# Side-chain replacements in an antibody Fv against ribosomal protein bL21

The target was large ribosomal subunit protein bL21 from Planctomycetota: MYAIIVDGGRQYKVEPGMELDVDFREIAEGESLTFEKVLAVSGDSGMTLGSPTVSGASVTASVLGTIQDKKIYIQKFRRRKNSKRRTGHRQSHTRVKIEKIAGV

The starting antibody Fv was: VH: QITLKESGPTLVKPTQTLTLTCTFSGFSLATSVSKDSWIRQPPGKALEWLASILIFDVKGYNPSLKSRLTVTKDTSKNQVVLTMTNMDPVDTATYYCARYDIEKEYYWGQGTLVTVSS VL: DIQMTQSPSSLSTSVGDRVTITCRASQDIRNELAWYQQKPGKAPKLLIYDATNLKSGVASRFSGSGSGTDFTFTISSLQPEDVATYFCQQYYLGQWTFGQGTKLEIK

Backbone model:
């Protein structure tokens, strides 16, 4: 059984028990998260396609925590030495465990 | 400006395989969230949904025709292709491609008439 | 599969008259119904989506109502350019079925 979901402008193929890194949001570890934009669901009884979303379908997940990616440094030429920190960007993600595909 | 255009043969013989191509302009199949579909209309009759394709090569088919249908997507050519096997005179129809996006905008091609006769 | 029963199959009426067309779904489809206008030799044109929402650029004399299983399409005052076939489409759970259509003519 799997679903295709949309979150934060990205699409994911998800299954119950799967871990997934989605765009960061302020939500505590152990809390529940629901993805309501579902494009398709494949189960034992066949495929349900959305037009393009499947009305009433949802995917629930539990939050595992916040994950930070490695810093990406854009090395800039220096005109003058500055003791402030270099511009590094850490992309934060929310890691979740997919619990259930419902409403189909 | 998004446009869809159907192309392929206008005349096929019974038992032959029909291949129709929908070419998209003003939009990239590789990056868009939409349902791209094939629908037909026999002369003077109701529309009939044939097949749809979504992202990740997810496909759906009309159950009564599933054994005869294949839908594929070629993102490098910005095309969706329908193949229908074992054509019969009752399959004579205007064939449309259509796109439904996540914001519920609807786009239809002009349609192409396919005649199946000996 | 969800069956759509549309009535009447044809209708002949006068300019300025109110036109009413109905579709009945064989099961609850919530509001996931569209109404189309189709003129001969042309692709269908979407008029109404989600049962009641008028598509941008469509004349305000067209309207839709209903939910669940019973849906109504109305032209408040028929115009000469409204001669066409009208049909409903359900898109509940991603498999599409279409009404048989109503051929609308002017007396």
């Amino acid at each position: 059984m799997y679903a295709i979901i949309v979150d934060g402008g990205r699409q994911y193929k998800v299954e119950p028990g799967m871990e997934l890194d989605v765009d960061f949001r302020e939500i505590a570890e152990g809390e529940s998260l629901t993805f309501e934009k579902v494009l398709a669901v494949s189960g034992d009884s066949g495929m349900t396609l959305g037009s393009p979303t499947v009305s009433g379908a949802s995917v629930t997940a539990s939050v595992l925590g916040t994950i930070q990616d490695k810093k990406i440094y854009i090395q800039k030429f220096r005109r003058r030495k500055n003791s402030k920190r270099r511009t590094g960007h850490r992309q934060s993600h929310t890691r979740v465990k997919i619990e259930k595909i419902a409403g189909v | 400006q998004i446009t869809l255009k159907e192309s392929g043969p206008t005349l096929v013989k019974p038992t032959q395989t029909l291949t129709l191509t929908c070419t998209f302009s003003g939009f990239s199949l590789a990056t868009s969230v939409s349902k791209d579909s094939w629908i037909r209309q026999p002369p003077g009759k109701a529309l009939e949904w044939l097949a749809s394709i979504l992202i990740f090569d997810v496909k759906g088919y009309n159950p009564s025709l599933k054994s005869r249908l294949t839908v594929t997507k070629d993102t490098s050519k910005n095309q969706v292709v329908l193949t229908m096997t074992n054509m019969d005179p009752v399959d004579t129809a205007t064939y449309y491609c259509a796109r439904y996006d996540i914001e519920k905008e609807y786009y239809w091609g002009q349609g192409t008439l396919v005649t199946v006769s000996s | 599969d969800i069956q759509m029963t549309q009535s009447p199959s044809s209708l002949s009426t006068s300019v300025g008259d109110r036109v009413t067309i109905t579709c009945r779904a064989s099961q609850d489809i919530r509001n996931e119904l569209a109404w189309y206008q189709q003129k001969p030799g042309k692709a269908p044109k979407l008029l109404i989506y989600d049962a009641t929402n008028l598509k941008s650029g469509v004349a305000s004399r067209f309207s839709g109502s209903g939910s669940g299983t019973d849906f109504t399409f109305t032209i408040s005052s028929l115009q000469p350019e409204d001669v066409a076939t009208y049909f409903c489409q359900q898109y509940y759970l991603g498999q599409w079925t279409f009404g048989q259509g109503t051929k609308l003519e002017i007396k």

The site combined target strands, including Ile4, Val6, Gln11 to Lys13, Leu39 and Met47 to Leu49, with a loop running from Gly50 to Gly56. Antibody residues are marked VH or VL, and numbering is sequential along each chain.

All structures were computed, and each effect came from comparing modelled interfaces rather than from measurement. Each variant was built on and judged against the template, the best design up to that point.

## The backbone contact in CDR-L3

The first variant put tyrosine in place of VL Gly94, whose backbone was hydrogen-bonded to that of target Leu49. Predicted binding was greatly reduced, and glycine stayed. The tyrosine could not be placed reliably, but a close approach of two backbones may have left no room for an aromatic ring.

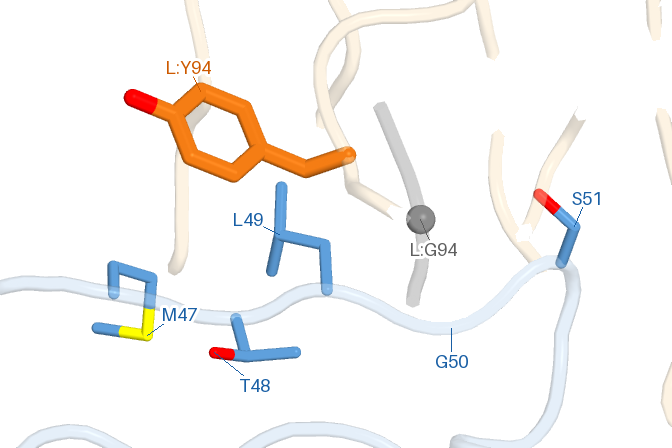
Tyrosine in place of VL Gly94 near target Met47 to Ser51, with the old side chain gray, the new one orange and target residues blue. Throughout, dashed lines are the polar contacts of just the one model drawn; the text goes by what most predictions agree on, which may be fewer bonds.

## CDR-H1, CDR-H2 and their surroundings

Lysine was tried in place of VH Phe56, which lay against target Ile4, Gln11 and Tyr12. This was predicted to impair binding, so the template stood. The model left the lysine's position uncertain; a flexible, charged chain was probably a poor substitute for a broad nonpolar ring.

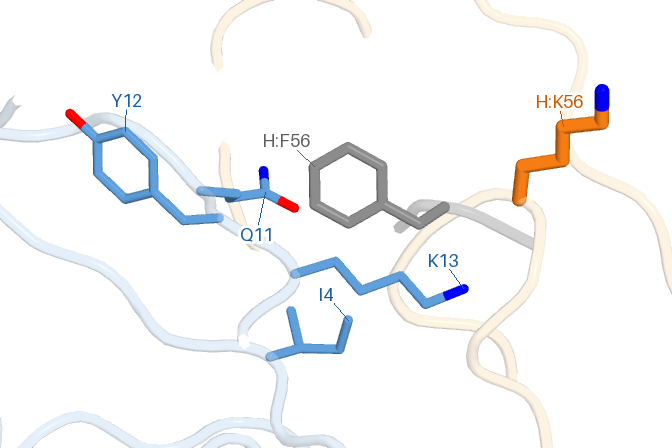
Lysine in place of VH Phe56, with target Ile4, Gln11, Tyr12 and Lys13.

Next came proline in place of VH Val33, which touched target Gln11 and Leu39. Predicted binding was essentially unchanged, and valine was retained. Proline still met Gln11 and exchanged Leu39 for target Val6, apparently an even trade between hydrophobic contacts.

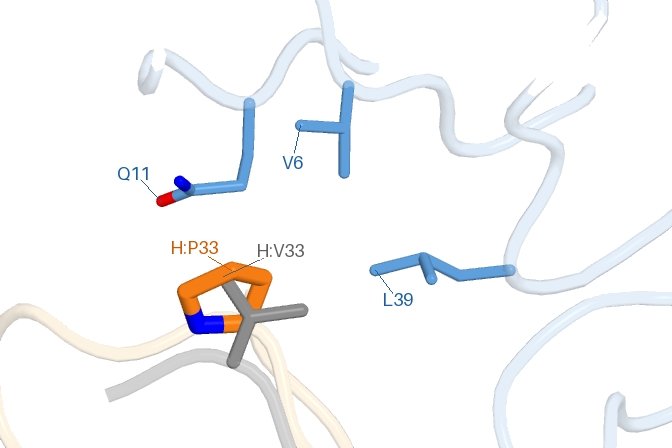
Proline in place of VH Val33, with target Val6, Gln11 and Leu39.

VH Lys35 formed hydrogen bonds with target Ser51 and the Gly50 backbone, and rested on Pro52. Leucine in its place was predicted to improve binding and entered the template. It only grazed target Leu49 to Pro52, while VL Arg30 gained contact with target Ser55. Burying a charge means stripping away its water, and the lysine's hydrogen bonds may not have repaid that cost.

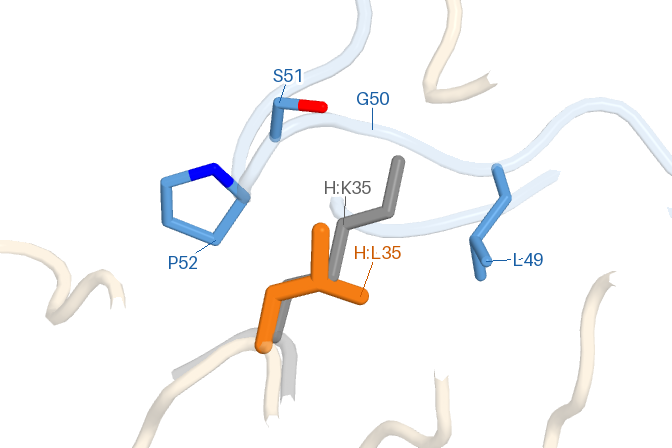
Leucine in place of VH Lys35, with target Leu49, Gly50, Ser51 and Pro52.

Proline was then put in place of VH Ile55, which contacted target Gln11. The replacement was predicted to boost binding and was kept. Proline reached both Gln11 and target Leu39, although VH Leu54 lost Leu39 and VL Arg30 no longer pressed against target Ser55. The rigid ring may have steadied CDR-H2 in a shape suited to the strands.

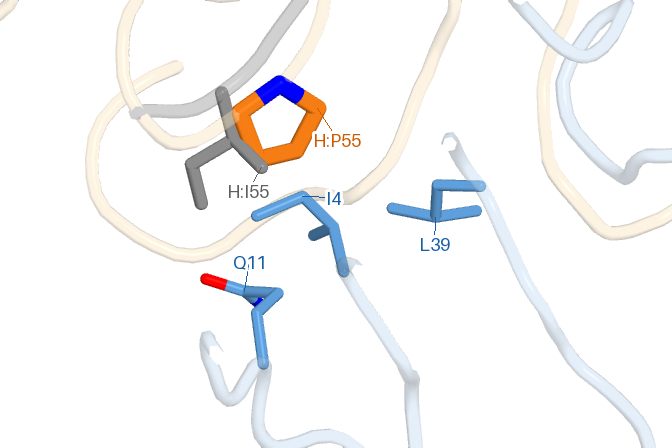
Proline in place of VH Ile55, with target Ile4, Gln11 and Leu39.

One variant combined valine in place of VH Leu35 with glutamine in place of VL Arg30. The leucine by now sat against target Ser51 and Pro52, and the arginine hydrogen-bonded to the target Ser55 backbone. Predicted binding was reduced, and neither replacement was kept. Valine held only Pro52 and glutamine scarcely reached Ser55, though VH Leu54 regained target Leu39. Both new side chains were shorter, so lost reach at either position could have been responsible.

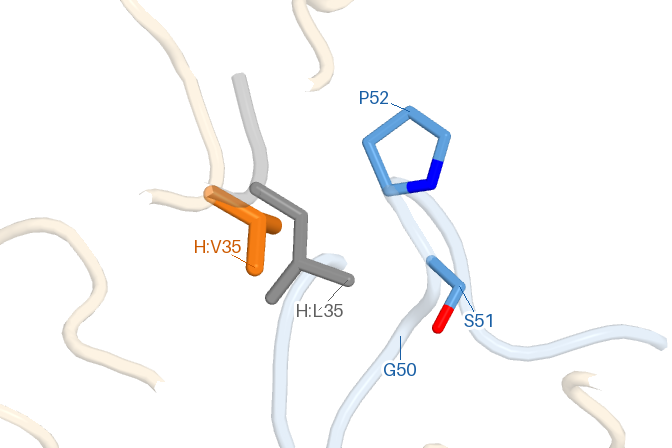
Valine in place of VH Leu35, with target Gly50, Ser51 and Pro52.

Another paired phenylalanine in place of VH Ser34 with glutamate in place of VH Asp101. Both original residues merely brushed target Pro52. The pair was predicted to diminish binding sharply and was dropped. Neither new residue made a steady target contact. VH Val33 lost target Gln11 and VH Leu35 lost Ser51 and Pro52, while VH Leu54 gained Leu39 and VH Tyr100 gained Pro52. Added bulk may have displaced neighbouring residues, but the two effects could not be separated.

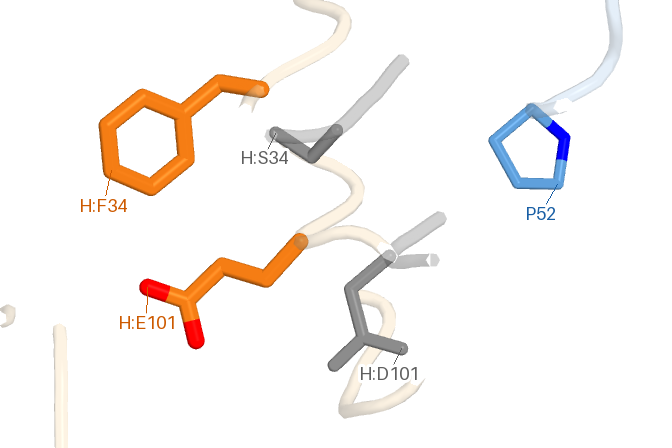
Phenylalanine in place of VH Ser34 and glutamate in place of VH Asp101, with target Pro52.

VH Val58 nestled among target Ile4, Met47 and Leu49. With lysine in its place, predicted binding was greatly reduced, so valine remained. No dependable placement emerged for the lysine. This hydrophobic patch probably offered nothing to compensate a buried charge.

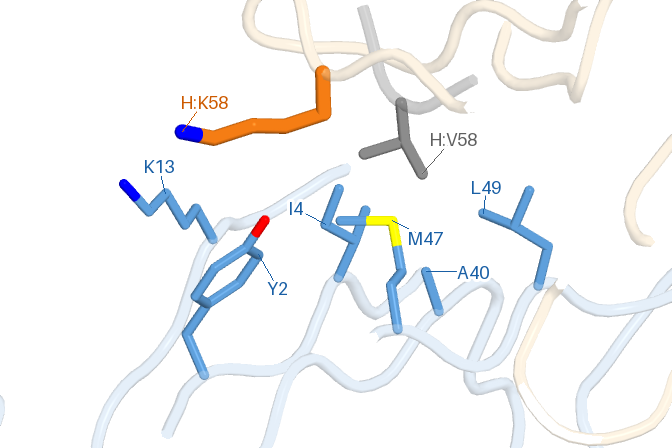
Lysine in place of VH Val58, with target Tyr2, Ile4, Lys13, Ala40, Met47 and Leu49.

## CDR-H1 and CDR-H3 around target Val6 and Pro52

Alanine was put in place of both VH Val33, then touching target Val6, Gln11 and Leu39, and VH Tyr100, which skimmed target Pro52. Together they were predicted to improve binding, and both were carried forward. VH Ala33 kept only Gln11, VH Ala100 remained at the fringe of Pro52, and VH Leu54 recovered Leu39. Smaller side chains may have let the loops settle, though neither replacement could be credited alone.

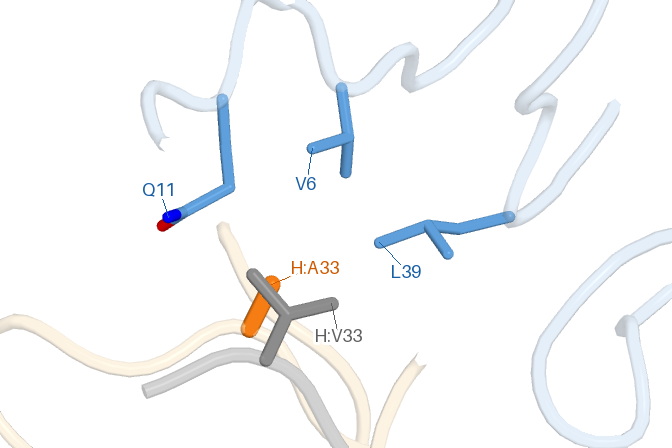
Alanine in place of VH Val33, with target Val6, Gln11 and Leu39.

The next variant had tyrosine in place of VH Ile102, which at this stage made only glancing contact with target Val6, Lys37, Leu39 and Pro52. It was predicted to impair binding and was set aside. Tyrosine packed against Val6 and Lys37, so the contacts did not readily explain the loss. Its large ring or polar hydroxyl may have suited this spot poorly.

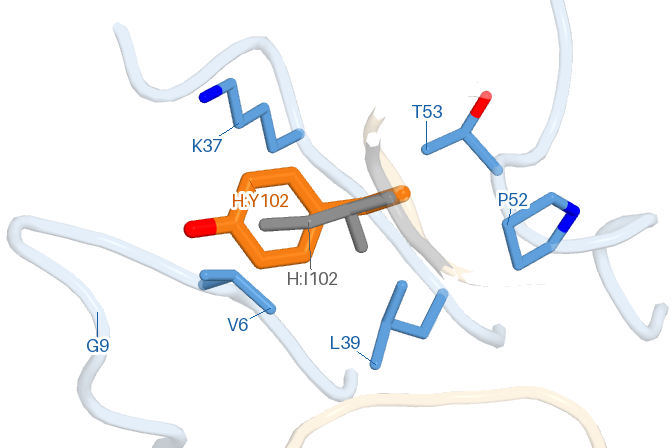
Tyrosine in place of VH Ile102, with target Val6, Gly9, Lys37, Leu39, Pro52 and Thr53.

Glutamine was tried in place of VH Ala33, which rested on target Gln11. Predicted binding was reduced, and alanine stayed. Yet glutamine touched target Val6, Gly9 and Gln11 and hydrogen-bonded to the Gly9 backbone, while the VH Ser32 backbone gained a bond to Gln11. The cost of immobilizing and dehydrating a long polar side chain may have outweighed these extra contacts.

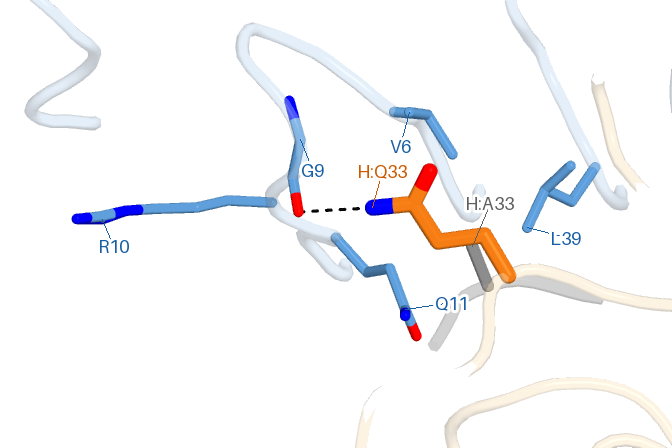
Glutamine in place of VH Ala33, with target Val6, Gly9, Arg10, Gln11 and Leu39.

Glycine in place of VH Ser34 came together with leucine in place of VH Ile102. The serine now had no consistent target contact, and the isoleucine still only grazed target Val6, Lys37, Leu39 and Pro52. This variant was predicted to boost binding and became the template. Leucine settled onto Val6 and Pro52, and glycine lightly touched Pro52. Leucine's different branching may have fitted better, glycine may have relaxed CDR-H1, or both may have contributed.

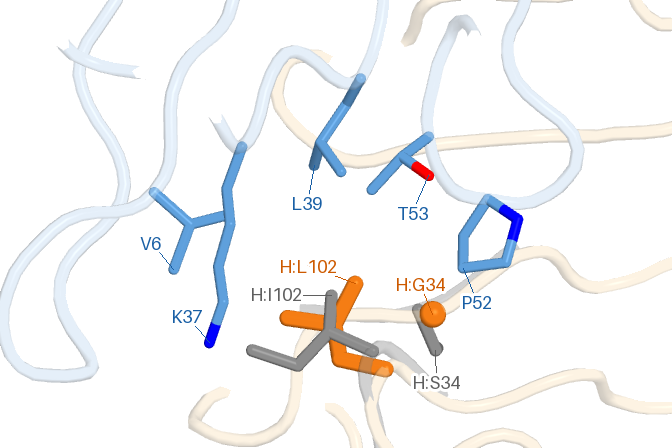
Leucine in place of VH Ile102 and glycine in place of VH Ser34, with target Val6, Lys37, Leu39, Pro52 and Thr53.

## CDR-L3 by target Ser51 and CDR-H2 on the strands

VL Trp96 formed a hydrogen bond with target Ser51. With leucine in its place, predicted binding was improved, and the replacement was adopted. Leucine lost the bond and hardly touched Ser51, so the contacts did not account for the gain. A smaller side chain might have eased crowding where VL met VH.

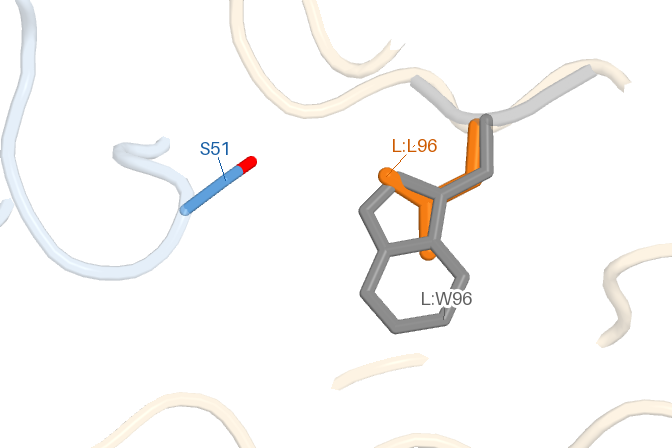
Leucine in place of VL Trp96, with target Ser51.

Proline in place of VH Phe56 was combined with threonine in place of VL Leu93. The phenylalanine covered target Ile4 and Gln11 to Lys13, and the leucine lay on target Thr48. The combination was predicted to diminish binding and was not kept. Proline only brushed Ile4 and Gln11, while the threonine's backbone hydrogen-bonded to target Ser51. Elsewhere, VH Ala33 lost target Gln11 and VH Leu102 lost Val6, whereas VH Leu54 gained Gly50 and VL Tyr92 gained Ser55. Losing the aromatic ring was a plausible cause, although the VL replacement could also have mattered.

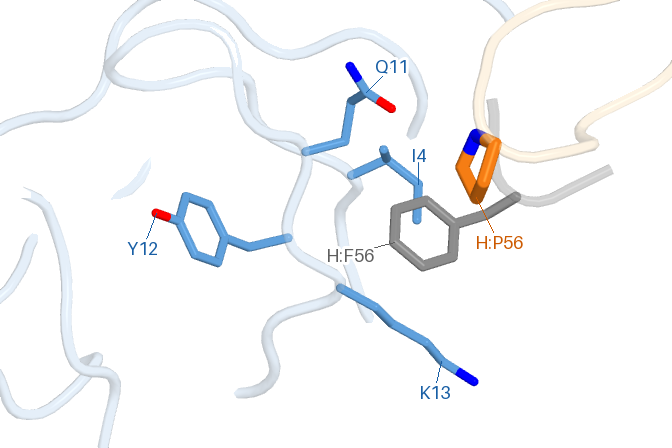
Proline in place of VH Phe56, with target Ile4, Gln11, Tyr12 and Lys13.

Serine was tried alone in place of VH Phe56, which spanned the same target residues. This was predicted to impair binding severely, and phenylalanine remained. Serine scarcely reached target Ile4 and Gln11, VH Ala33 lost Gln11, and VH Val58 lost target Ala40. The ring probably both covered the strands and helped seat its neighbours.

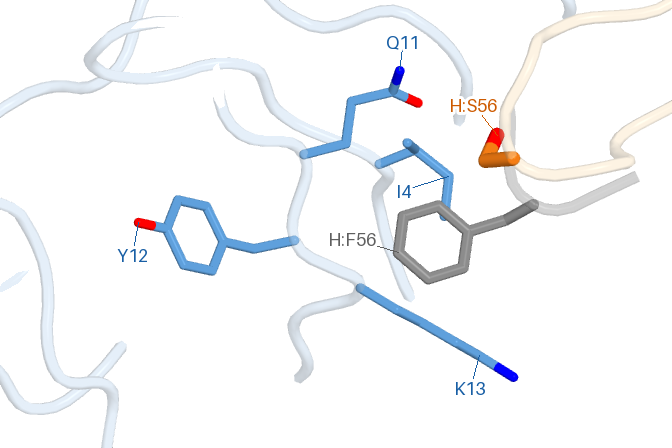
Serine in place of VH Phe56, with target Ile4, Gln11, Tyr12 and Lys13.

## The whole interface

The best design was the template that had acquired VL Leu96: VH: QITLKESGPTLVKPTQTLTLTCTFSGFSLATSAGLDSWIRQPPGKALEWLASILPFDVKGYNPSLKSRLTVTKDTSKNQVVLTMTNMDPVDTATYYCARADLEKEYYWGQGTLVTVSS VL: DIQMTQSPSSLSTSVGDRVTITCRASQDIRNELAWYQQKPGKAPKLLIYDATNLKSGVASRFSGSGSGTDFTFTISSLQPEDVATYFCQQYYLGQLTFGQGTKLEIK

It also differed from the start by VH Ala33, Gly34, Leu35, Pro55, Ala100 and Leu102. Its predicted binding was greatly improved over the starting Fv, and its interface was modelled with confidence.

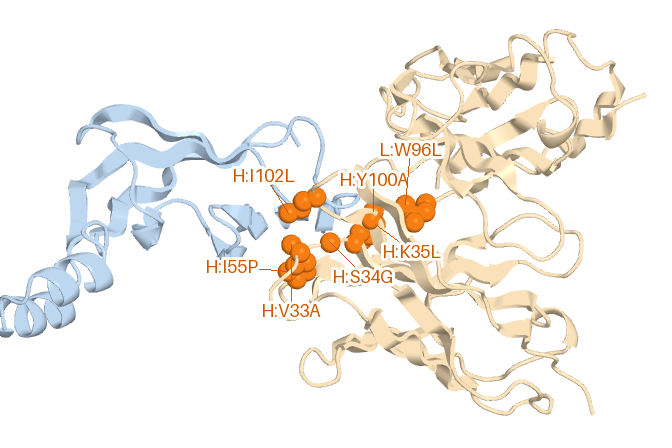
The final complex, with the target pale blue, the Fv pale orange and side chains that differ from the start as orange spheres.

The predictions favored a largely nonpolar surface over the target strands: an aromatic ring at VH 56 across Ile4 and Gln11 to Lys13, proline at VH 55 against Gln11 and Leu39, and a compact hydrophobic residue at VH 58 by Met47 and Leu49. Around target Pro52, they favored leucine at VH 35 and, as part of a pair, at VH 102, alongside the unchanged VH Leu54. Small residues at VH 33, 34 and 100 were also preferred, though only on the evidence of paired replacements.

On the VL side, the favored design had glycine at 94 for the backbone bond to target Leu49 and leucine at 96, and it retained hydrogen bonds from Tyr91 to target Ser51 and from Arg30 to target Ser55. The predictions argued against lysine at VH 35, 56 or 58, loss of the ring at VH 56, tyrosine at VL 94 or VH 102, and glutamine at VH 33. Overall, they favored well-fitted hydrophobic side chains over additional side-chain hydrogen bonds.